# Substitutions in a minibinder against ThiS

The target was the thiamine biosynthesis protein ThiS, from Planctomycetota.

Target sequence: MLEVTINGATHSFADGTTIGQMLETLELPGEGVAVEVNRNIVPRRSHGEALLGDGDEVEIVTFVGGG

Starting binder sequence: MKKEKLTLNLFRDKKGNVVMALAVGKSEYVFESNNPEMEKEVEKKMKELAKLVKNMKADTAEAYIMIAMKKMPGSKAGKEKGKGKTIEVEVIED

The predicted pose of the binder on its target:
């Protein structure tokens, strides 16, 4: 189990959880979100492969734009 | 390496709200300020962001701008479309 901080709150995830899987667990859309891990942007192309690490500091920004 | 255009468009909506639209690829995000006096600050940020993201990968540039605009006081997602001041910057297509 990994413990990470997301927007200042502690969350737990299984080992091997990707950024994309994290977003699904948080019920966030795959579009209209931006993710920083440890103050580095994780671009959308990497969401399916980038792994959470224990102790990661994650910032998630959502803008649900018009469509 | 292929390049594509990222567009930042600043305008006022019918209610006088300051609006910035970000377009890259098929994605479009609209940021709206609830403070009509923020136009000067949004324009300044738009110019800074355009210079900063030039020649970045497109999805990185998109995320950078979304994060920067969300951090501005009073910003929120909007849905208005319009024409105003436009800056185009080249970014690198995936």
């Amino acid at each position: 189990m990994l413990e990470v901080t997301i927007n200042g709150a502690t969350h737990s995830f299984a080992d091997g959880t990707t950024i994309g899987q994290m977003l699904e667990t948080l019920e966030l859309p795959g579009e209209g979100v931006a993710v920083e891990v440890n103050r580095n942007i994780v671009p959308r192309r990497s969401h399916g492969e980038a792994l959470l690490g224990d102790g990661d500091e994650v910032e998630i920004v959502t803008f649900v734009g018009g469509g | 390496m292929k390049k594509e255009k990222l567009t930042l468009n600043l305008f006022r909506d019918k209610k006088g709200n300051v609006v910035m639209a970000l377009a890259v690829g098929k994605s479009e995000y609209v940021f709206e300020s609830n403070n009509p006096e923020m136009e000067k600050e949004v324009e300044k940020k738009m110019k800074e962001l355009a210079k900063l993201v030039k020649n970045m990968k497109a999805d990185t540039a998109e995320a950078y701008i979304m994060i920067a605009m969300k951090k501005m006081p009073g910003s929120k997602a909007g849905k208005e479309k319009g024409k105003g001041k436009t800056i185009e910057v080249e970014v690198i297509e995936d």

All the structures and binding effects that follow were predicted by computer, not measured in a laboratory.

## E62Q + M66W

The first design, E62Q + M66W, was predicted to bind far worse than the starting binder. The binder's Glu62 had formed a salt bridge with target Arg44, while Met66 had rested against target Gly32, Val33 and Ala34. The variant could not be placed reliably on ThiS. Losing the negative charge may have hurt, as may forcing a bulky tryptophan against that surface. The starting binder remained the current lead.

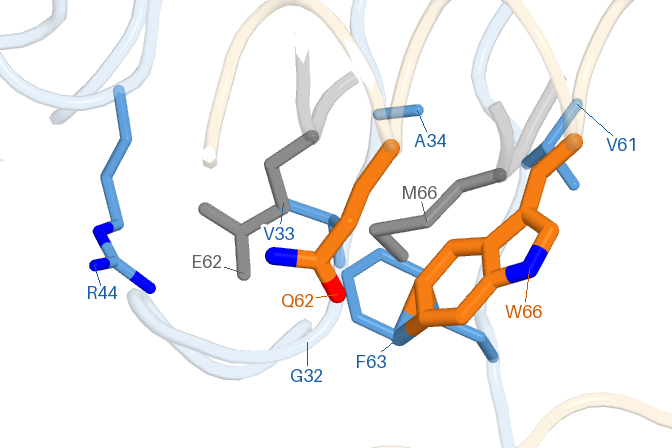
E62Q + M66W near target Gly32 to Ala34 and Arg44, with old side chains in gray, new ones in orange and target residues in blue. In every panel, a dashed line is a polar contact in that particular model; a bond that most other predictions lack is treated as absent in the text.

## Y29D + D59M

With Y29D + D59M, a much weaker binder was expected, and neither substitution was kept. Binder Tyr29 had touched target Gly32. Binder Asp59 had sat against target Pro43 and Arg45, pairing with the arginine's charge and hydrogen bonding to its backbone. No trustworthy complex emerged. Methionine cannot supply those polar interactions, although the new charge at position 29 could also have contributed.

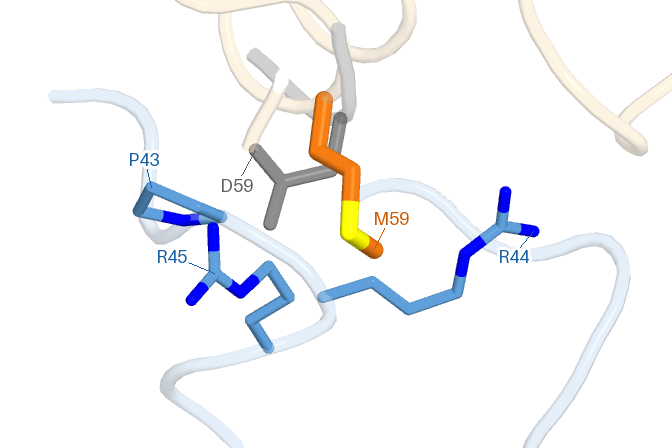
D59M beside target Pro43, Arg44 and Arg45.

## K71R + D94N

Next came K71R + D94N, which was predicted to bind better and became the current lead. Binder Lys71 had only grazed target Glu36, whereas Arg71 formed a salt bridge with it, perhaps helped by arginine's longer reach. At the binder's end, Asp94 had made no lasting contact, and Asn94 just brushed target Arg45. Elsewhere, binder Lys57 no longer held its positive charge close to that same arginine, and binder Ile67 lost touch with target Ile41. The salt bridge was an appealing explanation, but the gain belonged to the pair.

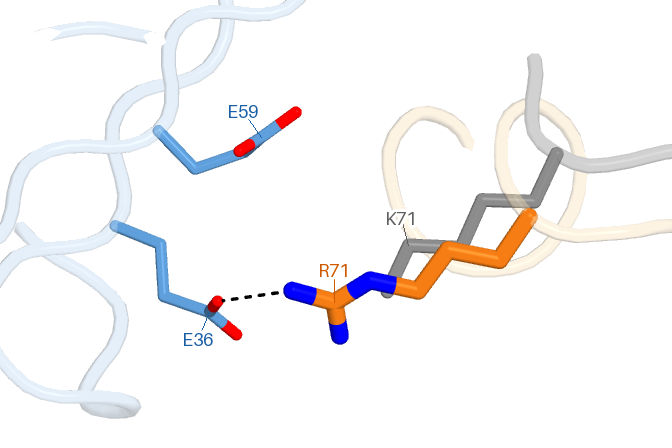
K71R with target Glu36 and Glu59.

## S33F + A77Q

Adding S33F + A77Q was expected to give a stronger binder, so both were carried forward. Neither serine nor phenylalanine at binder position 33 engaged the target steadily. In a binder loop, Ala77 had leaned on target Phe63. Gln77 kept that contact, reached target Val64 and hydrogen bonded to its backbone. A longer side chain ending in an amide plausibly suited this exposed backbone, though an indirect effect of Phe33 could not be excluded.

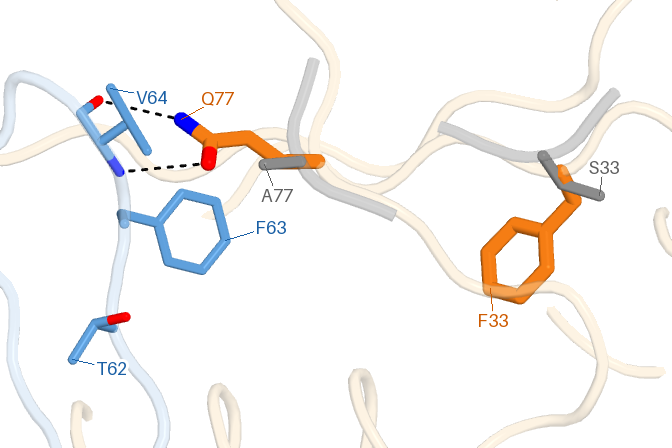
S33F + A77Q, shown with target Thr62, Phe63 and Val64.

## R71P

The single substitution R71P was predicted to bind far worse than the current lead and was dropped. By this point, binder Arg71 formed salt bridges with target Glu36 and Glu59. With proline, no dependable binding arrangement was found. Proline removed the charge and, having no backbone amide hydrogen, probably also disturbed the binder's second helix, which carried most of the interface.

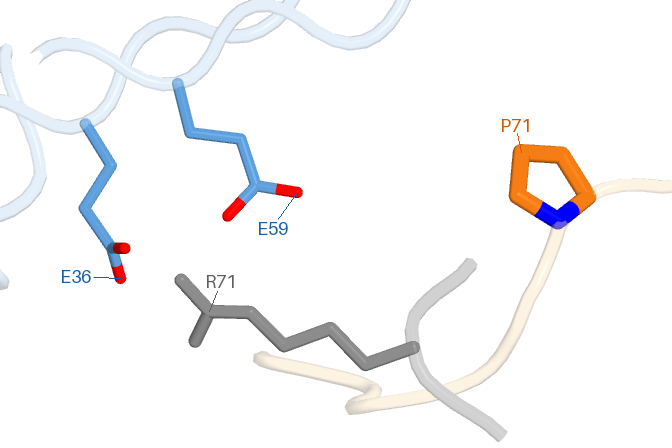
R71P laid onto the earlier design's pose, near target Glu36 and Glu59.

## T60D + Q77E

The design carrying T60D + Q77E was expected to be a much weaker binder, leaving the current lead in place. Binder Thr60 had touched target Ile41 and hydrogen bonded to target Arg45. Asp60 instead met target Pro43 and made a salt bridge with Arg45. Binder Glu77 stayed against target Phe63 but lost Val64, including the backbone hydrogen bond.

The losses spread further: binder Ala63 came away from target Ala34 and Ile41, and binder Asp59 from target Pro43. Apparently, a new salt bridge could not make up for a poorer fit around it.

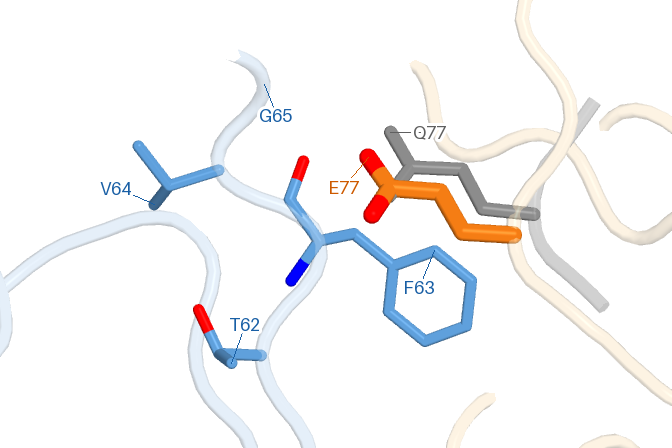
Q77E alongside target Thr62, Phe63, Val64 and Gly65.

## E62R + A63P

E62R + A63P was predicted to bind far worse and was set aside. Binder Glu62 had paired with target Arg44, and the small Ala63 had nestled against target Ala34 and Ile41. The variant's position on the target was uncertain, but chemistry suggested two problems. Arginine would face another positive charge, and proline could distort the helix where it lay close to ThiS.

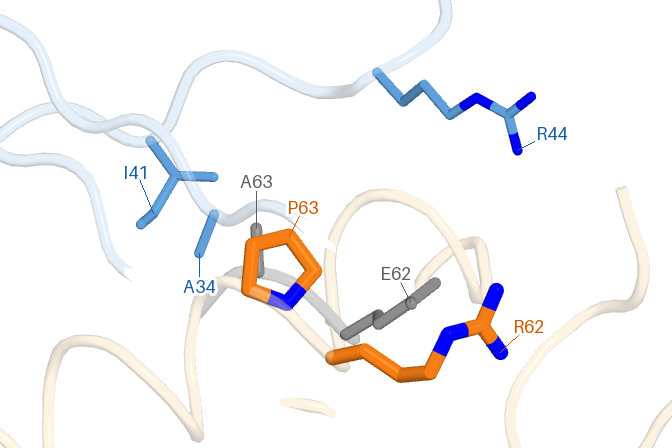
E62R + A63P with target Ala34, Ile41 and Arg44.

## N34D + R71K

For N34D + R71K, predicted binding was about the same, and the current lead stood. Binder position 34 had no persistent contact before or after. Binder Lys71 kept the salt bridge to target Glu36 but lacked arginine's link to target Glu59. Either positive residue therefore seemed workable here, a reason for caution in crediting the earlier K71R + D94N gain to arginine alone.

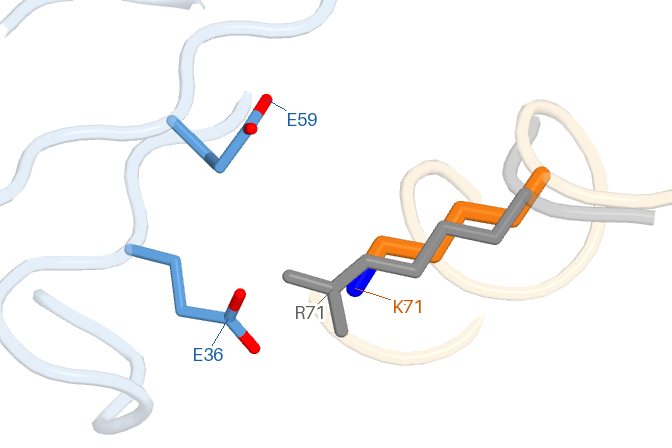
R71K beside target Glu36 and Glu59.

## Y64L + I67R

A far weaker binder was expected from Y64L + I67R, and the pair went no further. Binder Tyr64 had covered target Ile41, while binder Ile67 had fitted against target Ala34, Glu36 and Val61. Modelling gave no convincing complex. Despite the nearby glutamate, arginine may have been too long and too polar for that partly hydrophobic site. Leucine may also have covered Ile41 less well than the aromatic ring had.

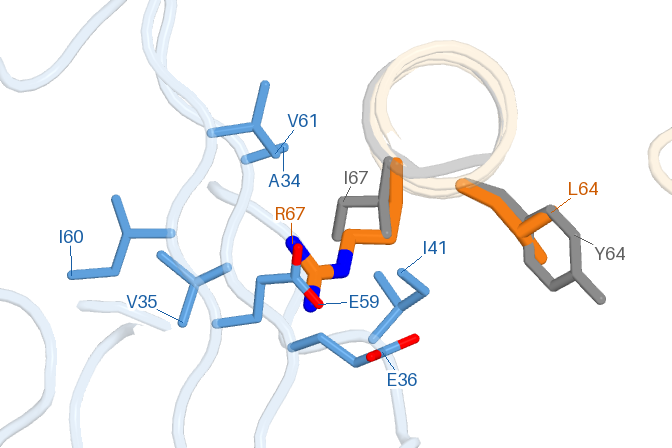
Y64L + I67R laid onto the earlier design's pose, with target residues including Ala34, Glu36, Ile41 and Val61.

## K70A

On its own, K70A was predicted to bind better, making this design the current lead. Binder Lys70 had touched target Val61, and alanine preserved that contact with much less side chain. Binder Gln77 gained a hydrogen bond to the backbone of target Thr62, though it no longer nestled against Val64. Binder Asp59 lost contact with target Pro43, and binder Arg71 came near the similarly charged target Arg39.

Here the credit went to a single substitution. Removing a long, charged side chain beside a hydrophobic valine probably let the surfaces settle together more comfortably.

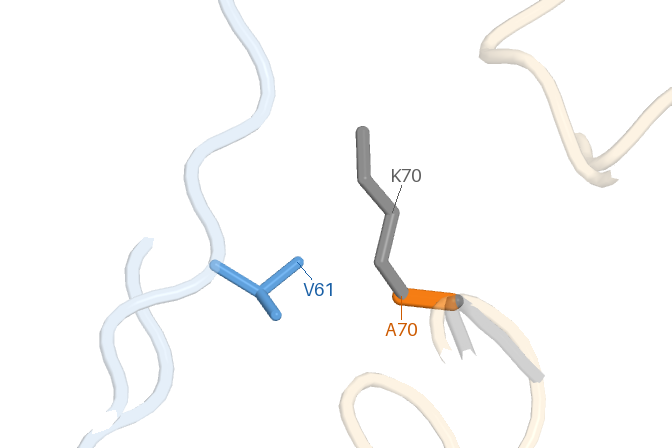
K70A next to target Val61.

## D59E + Y64M

The combination D59E + Y64M was predicted to bind much worse and was not retained. Binder Asp59 had hydrogen bonded to the backbones of target Arg44 and Arg45. Glu59 kept the salt bridge and backbone bond to Arg45, but lost its snug fit there and the bond to Arg44. Binder Lys57 and Thr60 also let go of Arg45, with Thr60 now touching target Ile41. Binder Met64 still met Ile41, as tyrosine had. Glutamate's extra carbon may have upset the polar network, although the lost aromatic ring could have mattered too.

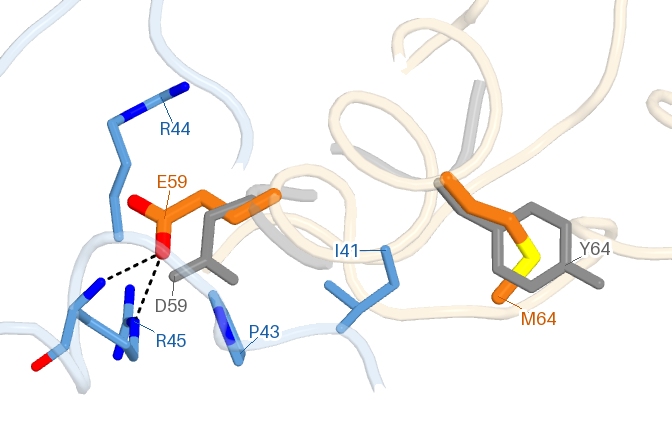
D59E + Y64M with target Ile41, Pro43, Arg44 and Arg45.

## D59S

D59S alone was expected to make a far weaker binder, so aspartate stayed. The variant had no well-defined placement on ThiS. Serine can hydrogen bond, but it is shorter and uncharged, and it probably could not hold the backbone of target Arg44 and Arg45 or replace the salt bridge. Taken with the methionine and glutamate designs, this suggested that both charge and length mattered at binder position 59.

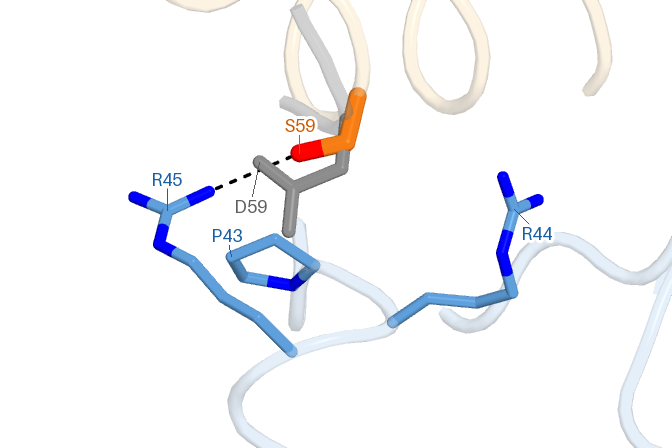
D59S near target Pro43, Arg44 and Arg45.

## K57P + Q77E

With K57P + Q77E, the design was predicted to bind worse, and the current lead was unchanged. In a binder loop, Pro57 lay against target Arg45 as lysine had. Binder Glu77 retained target Phe63 but lost glutamine's hydrogen bonds to the backbones of target Thr62 and Val64. Unlike glutamine, charged glutamate cannot donate a hydrogen bond, which might explain why both designs containing Q77E suffered. Neither tested it alone, however.

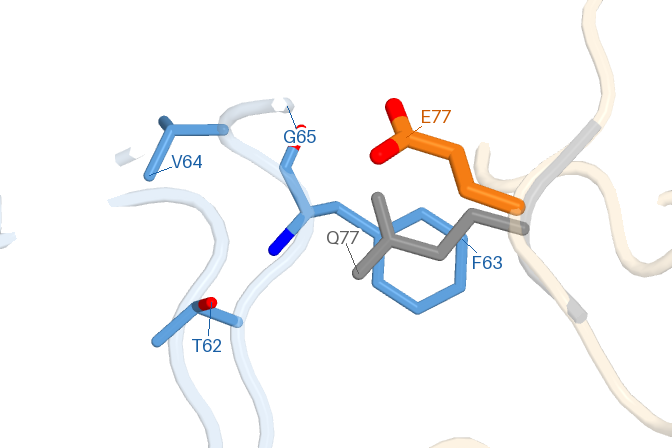
Q77E beside the target stretch from Thr62 to Gly65.

## I67M + N94D

I67M + N94D was expected to bind about as well as the current lead and was not adopted. Binder Met67 kept isoleucine's contacts with target Ala34, Val35, Glu36 and Val61, and also reached Glu59. Binder position 94 only skimmed target Arg45 in either form. Binder Asp59 regained target Pro43, while the charge of binder Lys57 moved close to Arg45 again. A flexible hydrophobic residue of similar size seemed acceptable at position 67, but the added contacts brought no clear benefit.

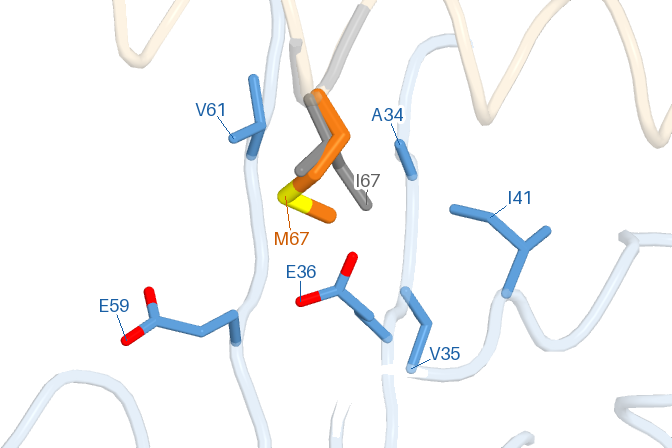
I67M among target Ala34, Val35, Glu36, Ile41, Glu59 and Val61.

## F31R

A weaker binder was expected from F31R, so phenylalanine was kept. On the binder's third strand, both Phe31 and Arg31 lay against target Phe63. Binder Asp59, Met66 and Met69 picked up contacts with target Pro43, Gly32 and Phe63, respectively, and binder Arg71 was no longer close to target Arg39. However, binder Gln77 lost its bond to target Thr62. These mixed changes did not clearly explain the result, though an aromatic ring was plausibly a better partner for Phe63 than a charged side chain.

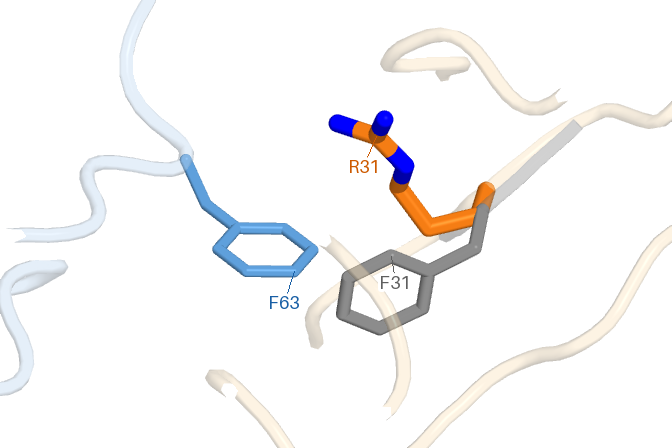
F31R next to target Phe63.

## I67Y

The I67Y design was predicted to bind far worse and did not replace the current lead. Binder Ile67 had fitted against target Ala34, Val35, Glu36 and Val61, and with tyrosine no credible bound structure emerged. Since methionine had appeared tolerable, the likely problem was a large, rigid ring in a confined space.

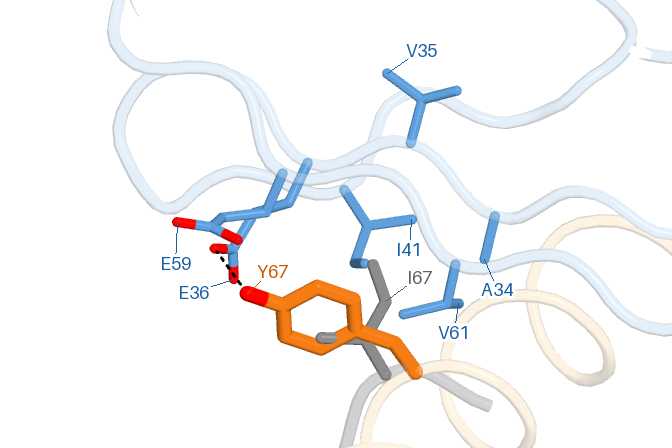
I67Y among target Ala34, Val35, Glu36, Ile41, Glu59 and Val61.

## The binder as a whole

The best design overall carried S33F + K70A + K71R + A77Q + D94N. It was predicted to bind far better than the starting binder, and its interface was modelled with confidence.

Final binder sequence: MKKEKLTLNLFRDKKGNVVMALAVGKSEYVFEFNNPEMEKEVEKKMKELAKLVKNMKADTAEAYIMIAMARMPGSKQGKEKGKGKTIEVEVIEN

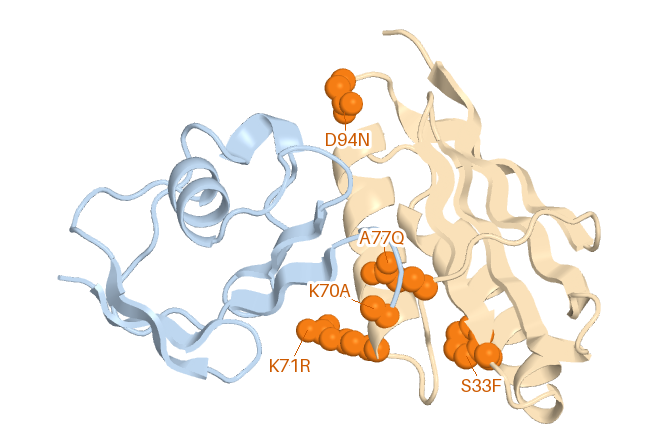
The final complex, with the target in pale blue, the binder in pale orange and side chains that differ from the start as orange spheres.

## What ThiS wanted from a binder

The predictions favored a helix with a hydrophobic middle and charged residues on either side. On one side, binder Asp59, Thr60 and Glu62 met target Arg44 and Arg45, with the clearest evidence for a short, acidic side chain at 59. On the other, a positive residue at binder position 71 paired with target Glu36.

Between them, binder Ala63, Tyr64, Met66, Ile67 and Ala70 covered the target surface around Ala34, Ile41 and Val61. Position 67 suited a medium-sized hydrophobic residue, and at position 70 alanine was preferred to lysine. Beyond the helix, the favored design set aromatic Tyr29 and Phe31 against target Phe63, while its Gln77 hydrogen bonded to the neighboring target backbone.

The predictions argued against proline in the helix, losing aspartate at 59, a bulky ring at 67 and arginine at 31. Less directly, because the evidence came from paired substitutions, they also discouraged removing the negative charge at 62, tryptophan at 66, arginine at 67 and acidic residues at 60 or 77.